# Editing a nanobody against a CPCC domain protein

The target is a cysteine-rich CPCC domain-containing protein from Actinomycetes, possibly one domain of a longer chain.

Target sequence: MVSAHQDADVTFMMVRGSAEHGPYRCPCCGFITLAERGAYEICTVCRWEDDGQDEHDAGDVHGGPNRGLSLRQARRNFDEFGACDERGVQFSRPPLPEQHPDSGTPYGIGTLYSGT

Starting nanobody (VHH): EVQLVESGGGLVQPGGSLTLSCAASGFTISSQYTAWYRQAPGKKRELVAGIGTNGKTFYMDSVKGRFTISRDNAKNSVYLQMNSLRAEDTAVYYCATIVSPRGPSGERGHLYLWGQGTLVTVSS

Here is the predicted structure of the unmutated complex.
């Protein structure tokens, strides 16, 4: 671990997700679409470009690839119209079966991927 | 339990029209993003049109002006009106919705719920 600039960055270490190594859940939509956290990958489901934001700074506007969009607003957008912002709607894709987390939610029991 | 059921598919000549229906049961469809997708043989399922919780509509470019998505909250249903149909519109059409089960600690469980599909064939 290179710690010269990151000794106190507990947040970055926590961003590595629920597994020791990926793939990781997109912080916007929650589907397992990211090979790494904070690597500026574009989530195929919601189109969020992952700059490493997570719960601790979800309300911040970082001004990078997501421009004026905070993660918190992106999450609301995803709930409302299925993408992190409106421009992403036509490019968003349903998650693959393997991208669906084992969240244990009772609402997810069913044939959700039977049409793929 | 929660369910989506598509109907209204069939065989139609080029230039014809069809109305597809997506009836929801077990949840309130107006509270969720709902979209129509289609899948032609050998191709990936692709977006056709979507309707957001606030009623805003989205269309892929090739159907804009020909297809109209709408929602009837009283019937708990979403519709796709398809006009000026072309052979390239031949596909199985699926409606899908994103349900967002809520946990007490703020968990974001998202789930795509699909219907079984309805076949649209556009042929002379």
């Amino acid at each position: 671990m290179v710690s010269a600039h990151q000794d106190a960055d507990v947040t970055f270490m926590m961003v590595r997700g629920s597994a020791e190594h990926g793939p990781y859940r997109c912080p916007c939509c929650g589907f397992i679409t990211l090979a790494e956290r904070g690597a500026y990958e574009i989530c195929t489901v919601c189109r969020w470009e992952d700059d490493g934001q997570d719960e601790h700074d979800a309300g911040d506007v970082h001004g990078g690839p997501n421009r004026g969009l905070s993660l918190r607003q992106a999450r609301r957008n995803f709930d409302e119209f299925g993408a992190c912002d409106e421009r992403g709607v036509q490019f968003s894709r349903p998650p693959l079966p393997e991208q669906h987390p084992d969240s244990g939610t009772p609402y997810g029991i069913g044939t959700l991927y039977s049409g793929t | 339990e929660v369910q989506l059921v598509e109907s209204g598919g069939g065989l139609v000549q080029p230039g014809g029209s069809l109305t597809l229906s997506c009836a929801a049961s077990g949840f309130t469809i107006s509270s969720q993003y709902t979209a129509w997708y289609r899948q032609a043989p050998g191709k990936k399922r692709e977006l056709v049109a979507g309707i957001g919780t606030n009623g805003k509509t989205f269309y892929m470019d090739s159907v804009k002006g020909r297809f109209t998505i709408s929602r009837d909250n009283a019937k708990n249903s979403v519709y796709l009106q398809m006009n000026s149909l072309r052979a390239e519109d031949t596909a199985v059409y699926y409606c899908a919705t994103i349900v967002s089960p809520r946990g007490p600690s703020g968990e974001r469980g998202h789930l795509y719920l699909w219907g079984q599909g309805t076949l649209v064939t556009v042929s002379s």

The starting site combines a helical stretch, bearing the target's acidic D79, E80 and E86 and hydrophobic F78, F81 and V89, with loops around its C29, F31 and P94. All structures here are computed models, and all binding outcomes are predictions drawn from them, not measurements.

Numbering runs sequentially along each chain, without an antibody scheme. Residues belong to the binder unless marked as the target's. Each mutant is made from, and compared with, the parent sequence, meaning the best design so far.

## 1. S100R

S100 in CDR3 only grazes target D79. Would dropping S100R from the panel mean missing a better binder?

Result: Yes, keep it; it is predicted to bind better and enters the parent sequence. The pose shifts and R100 forms a salt bridge with target D79, probably because arginine has the reach and charge that serine lacks.

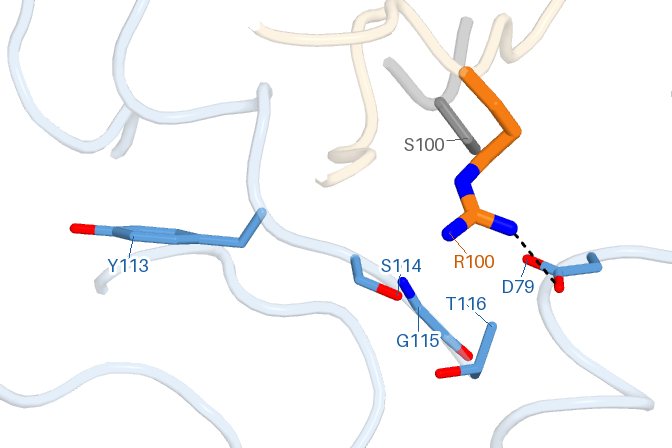
S100R beside target D79 and Y113 to T116, with the old side chain gray, the new one orange and target residues blue. Only one of the repeated predictions is pictured each time, with dashes for its possible hydrogen bonds; the text counts only contacts that most of the models share.

## 2. K56Y+R108V+H110D

K56 in CDR2 pairs with target E86. In CDR3, R108 has no stable partner, while H110 hydrogen-bonds to target D79 and the target's C29 backbone and rests against its F31 and F78. If I introduce K56Y+R108V+H110D, does binding go down?

Result: Yes, predicted binding drops sharply, and no reliable pose emerges. Removing positive charges and adding an acid probably suits this acidic site poorly, though no single edit can be blamed.

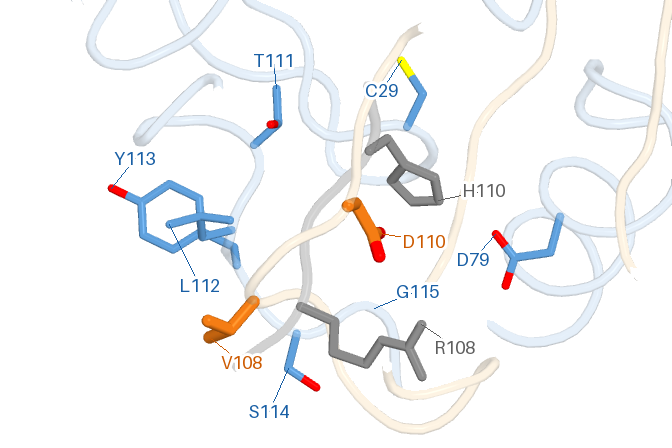
H110D and R108V, overlaid on the parent's pose, with target C29, D79 and T111 to G115.

## 3. P101Y

P101 in CDR3 lies against target L112. Is the P101Y mutant worse at binding than the parent sequence?

Result: No, the predictions are comparable, and P101 stays. In a shifted pose, Y101 meets target P101 and G104. R102 gains a backbone hydrogen bond to target T105 while N54 loses its bond to target E80, so gains and losses may cancel.

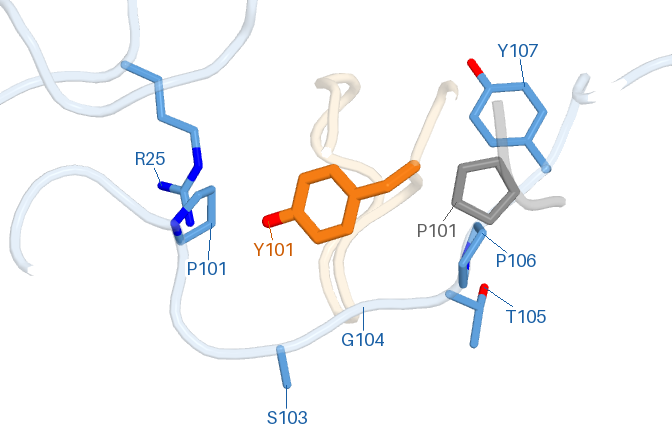
P101Y near target P101 and S103 to Y107, with the parent overlaid on the new pose.

## 4. Q32F

Q32 in CDR1 makes no lasting contact with the target. Is binding better after Q32F, or not?

Result: Not better; it is predicted to be far worse. F32 finds no partner either. The pose shifts, H110 loses its bond to the target's C29 backbone, and R100 approaches the like-charged target R75, suggesting an indirect cost.

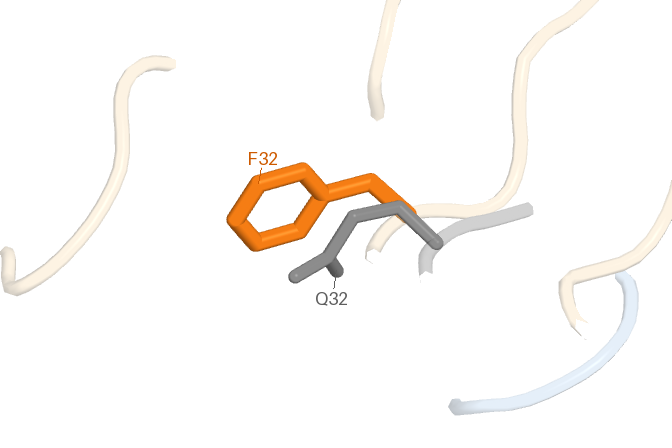
Q32F, with no target residue near enough to draw.

## 5. G109L

G109 in CDR3 has no regular partner on the target. I'm tempted to drop G109L. Would I miss a better binder?

Result: No, drop it; predicted binding declines steeply. L109 reaches target G115, but the pose moves and T53 no longer packs against target E80. The loop may need glycine's flexibility here.

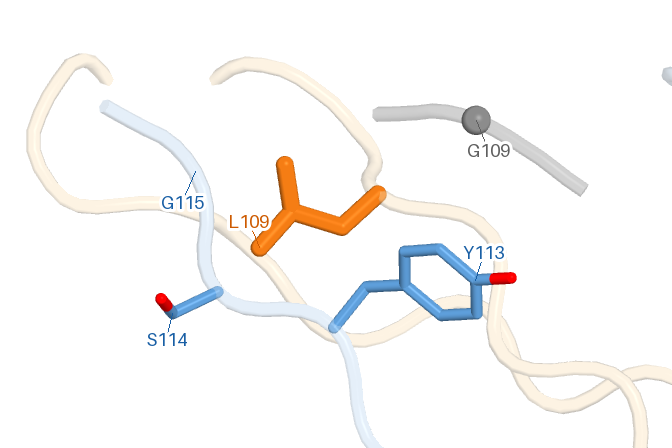
G109L near target Y113, S114 and G115, with the parent overlaid on the new pose.

## 6. F58M

F58 in CDR2 nestles against target F81, E86 and V89. So if I introduce F58M, does binding go down?

Result: Yes, computed binding falls a long way, and the binder cannot be placed with confidence. Methionine is hydrophobic too, but its flexible chain probably cannot replace a flat ring on this patch.

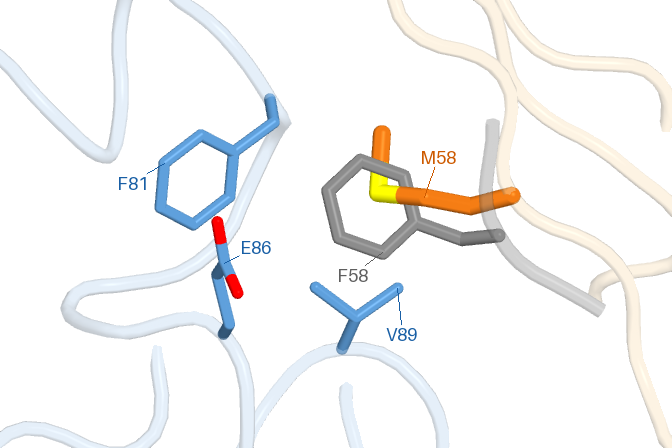
F58M with target F81, E86 and V89.

## 7. R100K+G103A+L111Y

Within CDR3, R100 pairs with target D79, G103 has no consistent contact, and L111 skims target F31, H100 and T111. Is R100K+G103A+L111Y worse at binding than the parent sequence?

Result: Yes, it is predicted to be worse. K100 keeps the salt bridge, Y111 leans on target H100, and A103 remains free. The shifted pose puts R108 against target R75, a possible repulsion, but the edits' effects cannot be separated.

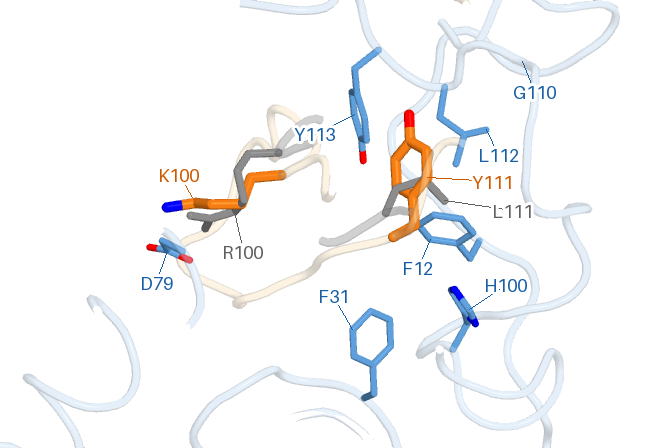
L111Y and R100K near target F31, D79 and H100, with the parent overlaid on the new pose.

## 8. N54K

N54 in CDR2 hydrogen-bonds to target E80. Is binding better after N54K, or not?

Result: Better, yes, in the model, and K54 joins R100 in the parent sequence. The lysine lies along target E80 and forms a salt bridge with it, which likely explains the gain. The pose also shifts, bringing P101 against target Y107.

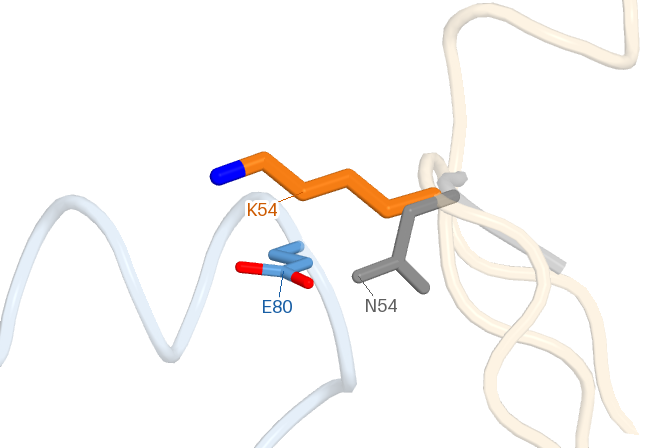
N54K beside target E80.

## 9. K54I

K54 now supplies both packing and a salt bridge at target E80. Would leaving K54I out mean missing a better binder?

Result: No, leave it out; predicted binding is much weaker. I54 still touches target E80 in a shifted pose but cannot pair with its charge, suggesting that packing alone is not enough.

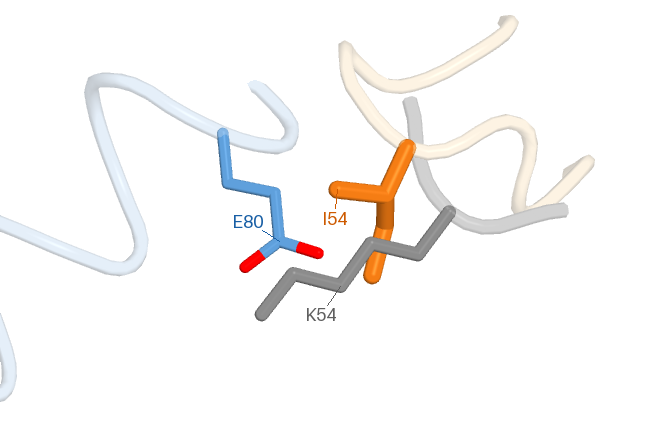
K54I beside target E80.

## 10. L111T

L111 in CDR3 currently rests on target L112. If I introduce L111T, does binding go down?

Result: No, predicted binding holds steady, and L111 stays. The pose shifts, T111 only brushes target F31 and H100, and P101 leaves target Y107. The lost contacts seem to matter little.

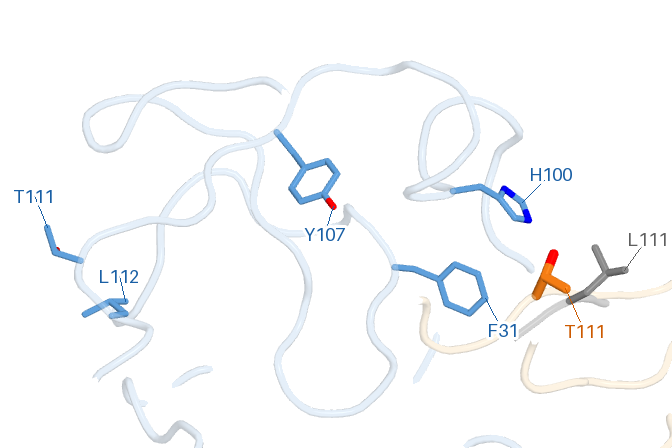
L111T among target F31, H100, Y107, T111 and L112.

## 11. T53H

T53 in CDR2 fits against target E80, and their backbones share a hydrogen bond. Is the T53H mutant worse at binding than the parent sequence?

Result: Yes, it is modelled as worse. H53 still touches and hydrogen-bonds to target E80, but the backbone pairing and K54's salt bridge disappear. The larger ring probably nudges the loop out of position.

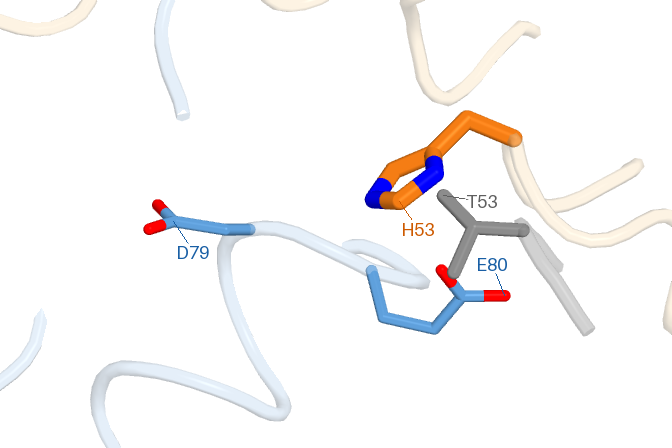
T53H with target D79 and E80.

## 12. G52V

G52 in CDR2 makes only glancing contact with target E80 and F81. Is binding better after G52V, or not?

Result: Not better; predicted binding is worse. The binder adopts a different pose, with V52 against target P94. The original arrangement probably has no room for a branched side chain here.

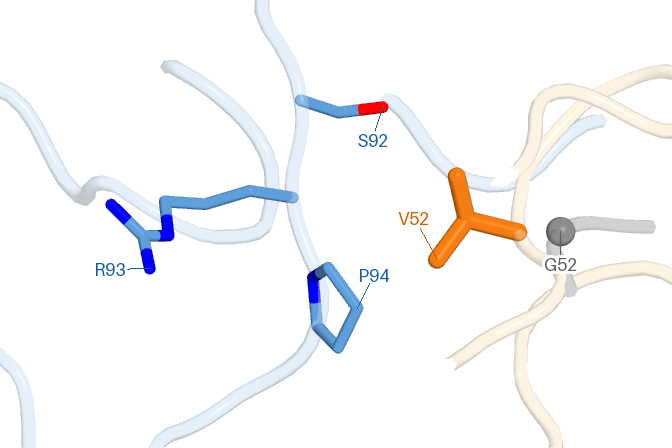
G52V near target S92, R93 and P94, with the parent overlaid on the new pose.

## 13. Y33R+K56Y+F58I

Y33 in CDR1 covers target E80, F81 and G82. In CDR2, K56 pairs with target E86, and F58 contacts target F81, E86 and V89. Would dropping Y33R+K56Y+F58I cost me a better binder?

Result: No, drop it; predicted binding declines. R33 meets target D79, F81 and G82, and Y56 touches target E80 and F81 and hydrogen-bonds to target E86. I58 hardly reaches its neighbours. Thinner packing and the lost salt bridges at positions 54 and 56 may all contribute.

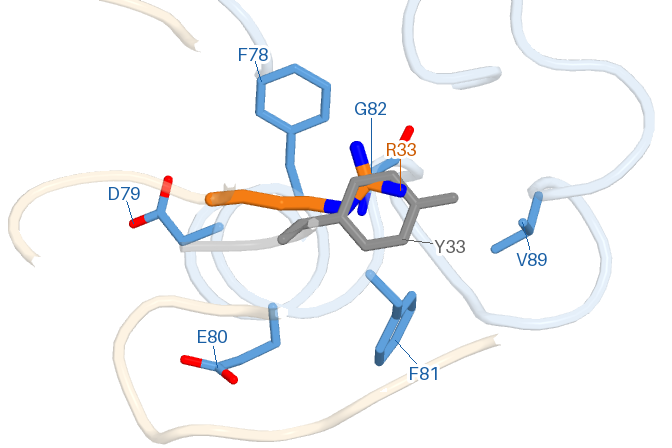
The Y33R edit of this mutant, with target F78 to G82 and V89.

## 14. T53D

T53 holds CDR2 against target E80, backbone to backbone. So if I introduce T53D, does binding go down?

Result: Yes, it is predicted to drop heavily, with no dependable pose. An aspartate beside target D79 and E80 would plausibly be repelled.

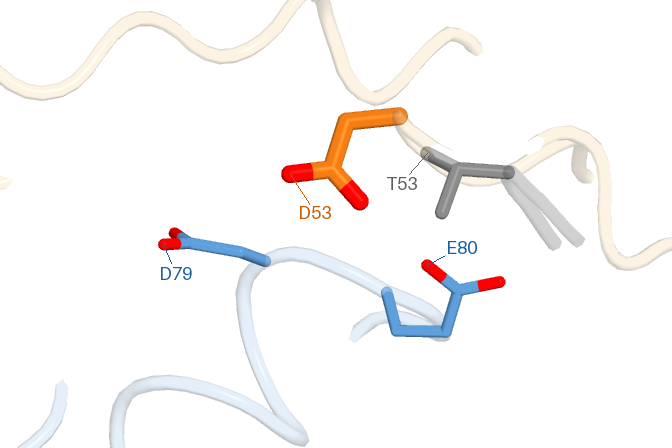
T53D with target D79 and E80.

## 15. Y33R

The ring of Y33 in CDR1 spans target E80, F81 and G82. Is Y33R alone worse at binding than the parent sequence?

Result: Yes, far worse by prediction. R33 hydrogen-bonds to the target's F78 and D79 backbones, but T53's backbone bond and K54's salt bridge to target E80 are lost. Tyrosine may help seat CDR2. The contacts do not clearly explain why mutant 13, which includes this edit, suffers less.

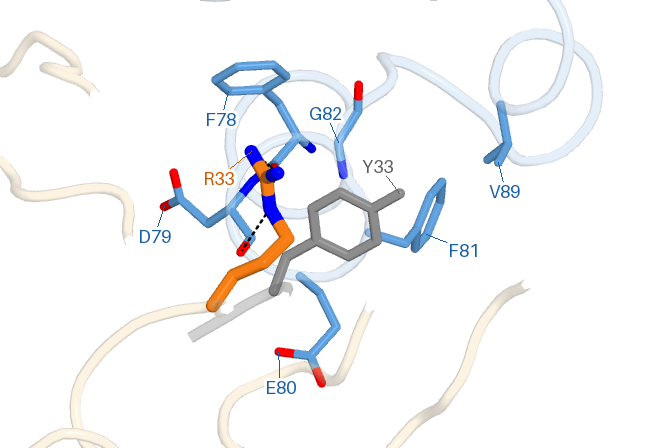
Y33R alone, with target F78 to G82 and V89.

## 16. Q32F

Q32 in CDR1 still lacks a stable contact, and the parent sequence now carries S100R+N54K. Is binding better after Q32F, or not?

Result: Better, yes, as computed, and F32 is carried forward. In a shifted pose, the ring settles on target L112, Y113 and S114, while F27 and V99 also reach target L112, probably forming a hydrophobic cluster. Only N54K distinguishes this from mutant 4, so the edit's value appears to depend on its background.

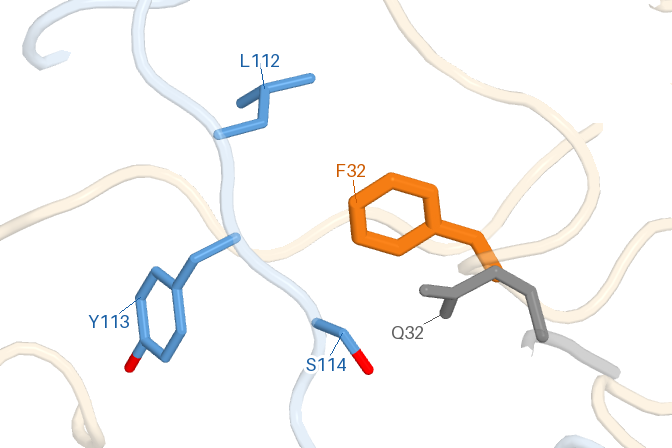
Q32F with target L112, Y113 and S114.

## 17. T53L+F58W+R102Q

In CDR2, T53 bonds to target E80 and F58 sits on target F81, E86 and V89. R102 in CDR3 lies against target T111 and Y113. If I skip T53L+F58W+R102Q, do I miss a better binder?

Result: No, skip it; predicted binding is far poorer. The binder docks differently, with L53 on target F81, W58 on target P94 and Q102 unengaged. Extra bulk in CDR2 may be responsible, though none of these edits is tested alone.

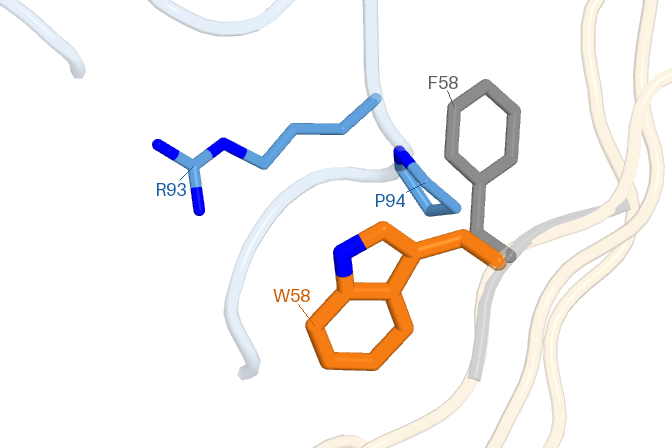
F58W near target R93 and P94, with the parent overlaid on the new pose.

## 18. P101I+R102T+E107D

In CDR3, P101 touches target Y107, R102 contacts target T111 and Y113, and E107 just brushes target Y113. If I introduce P101I+R102T+E107D, does binding go down?

Result: No, predicted binding goes up, and all three edits are kept. I101 packs against target G110, T111 and L112, T102 pairs backbones with target T111, and D107 forms a salt bridge with target R25. R100 and R108 also gain contacts along the target's tail. CDR3 seems to fit more closely, but the credit belongs to the set.

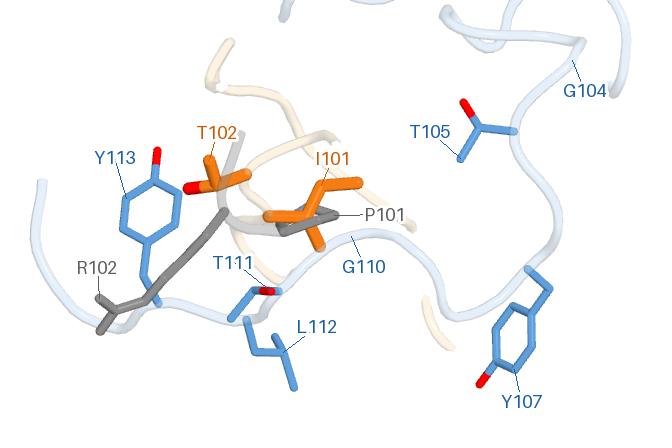
P101I and R102T with target Y107 and G110 to Y113.

## Which design ranks best overall?

Mutant 18, carrying Q32F+N54K+S100R+P101I+R102T+E107D, is predicted to bind far better than the start, and its interface is modelled with confidence.

Final sequence: EVQLVESGGGLVQPGGSLTLSCAASGFTISSFYTAWYRQAPGKKRELVAGIGTKGKTFYMDSVKGRFTISRDNAKNSVYLQMNSLRAEDTAVYYCATIVRITGPSGDRGHLYLWGQGTLVTVSS

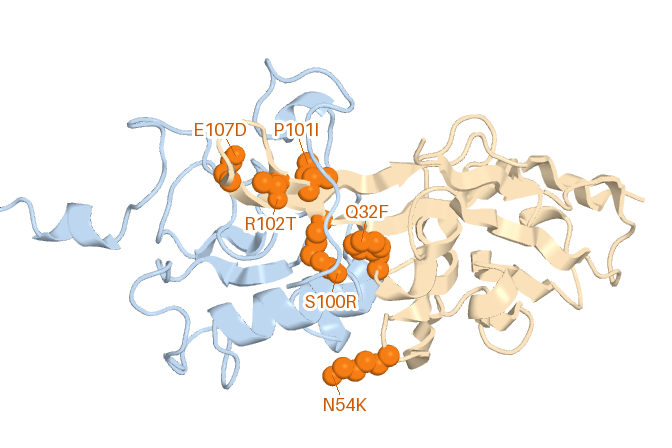
The whole final complex, with the target pale blue, the binder pale orange and side chains that differ from the start as orange spheres.

## What does this target want from a binder?

The predictions favor positive side chains facing the acidic stretch: R100 at target D79, K56 at target E86 and K54 at target E80, although K54 retains only its packing in the final model. They also favor the aromatic Y33 and F58 around target F81, with compact G52 and T53 allowing a close backbone approach. H110 links target C29, F31, F78 and D79, while Y37, Y112 and W114, none of them varied, cover target P94.

Along the target's C-terminal tail, the models favor hydrophobic packing and backbone pairing: F32 when K54 is present, and I101 with T102, accompanied by D107 facing target R25.

They disfavor acid beside target D79 and E80, extra bulk at positions 52, 53 and 109, isoleucine at 54, and removing the rings at 33 or 58. Positive charge appears to help only where it fits, since arginine at 33 is predicted to weaken binding despite the acids nearby.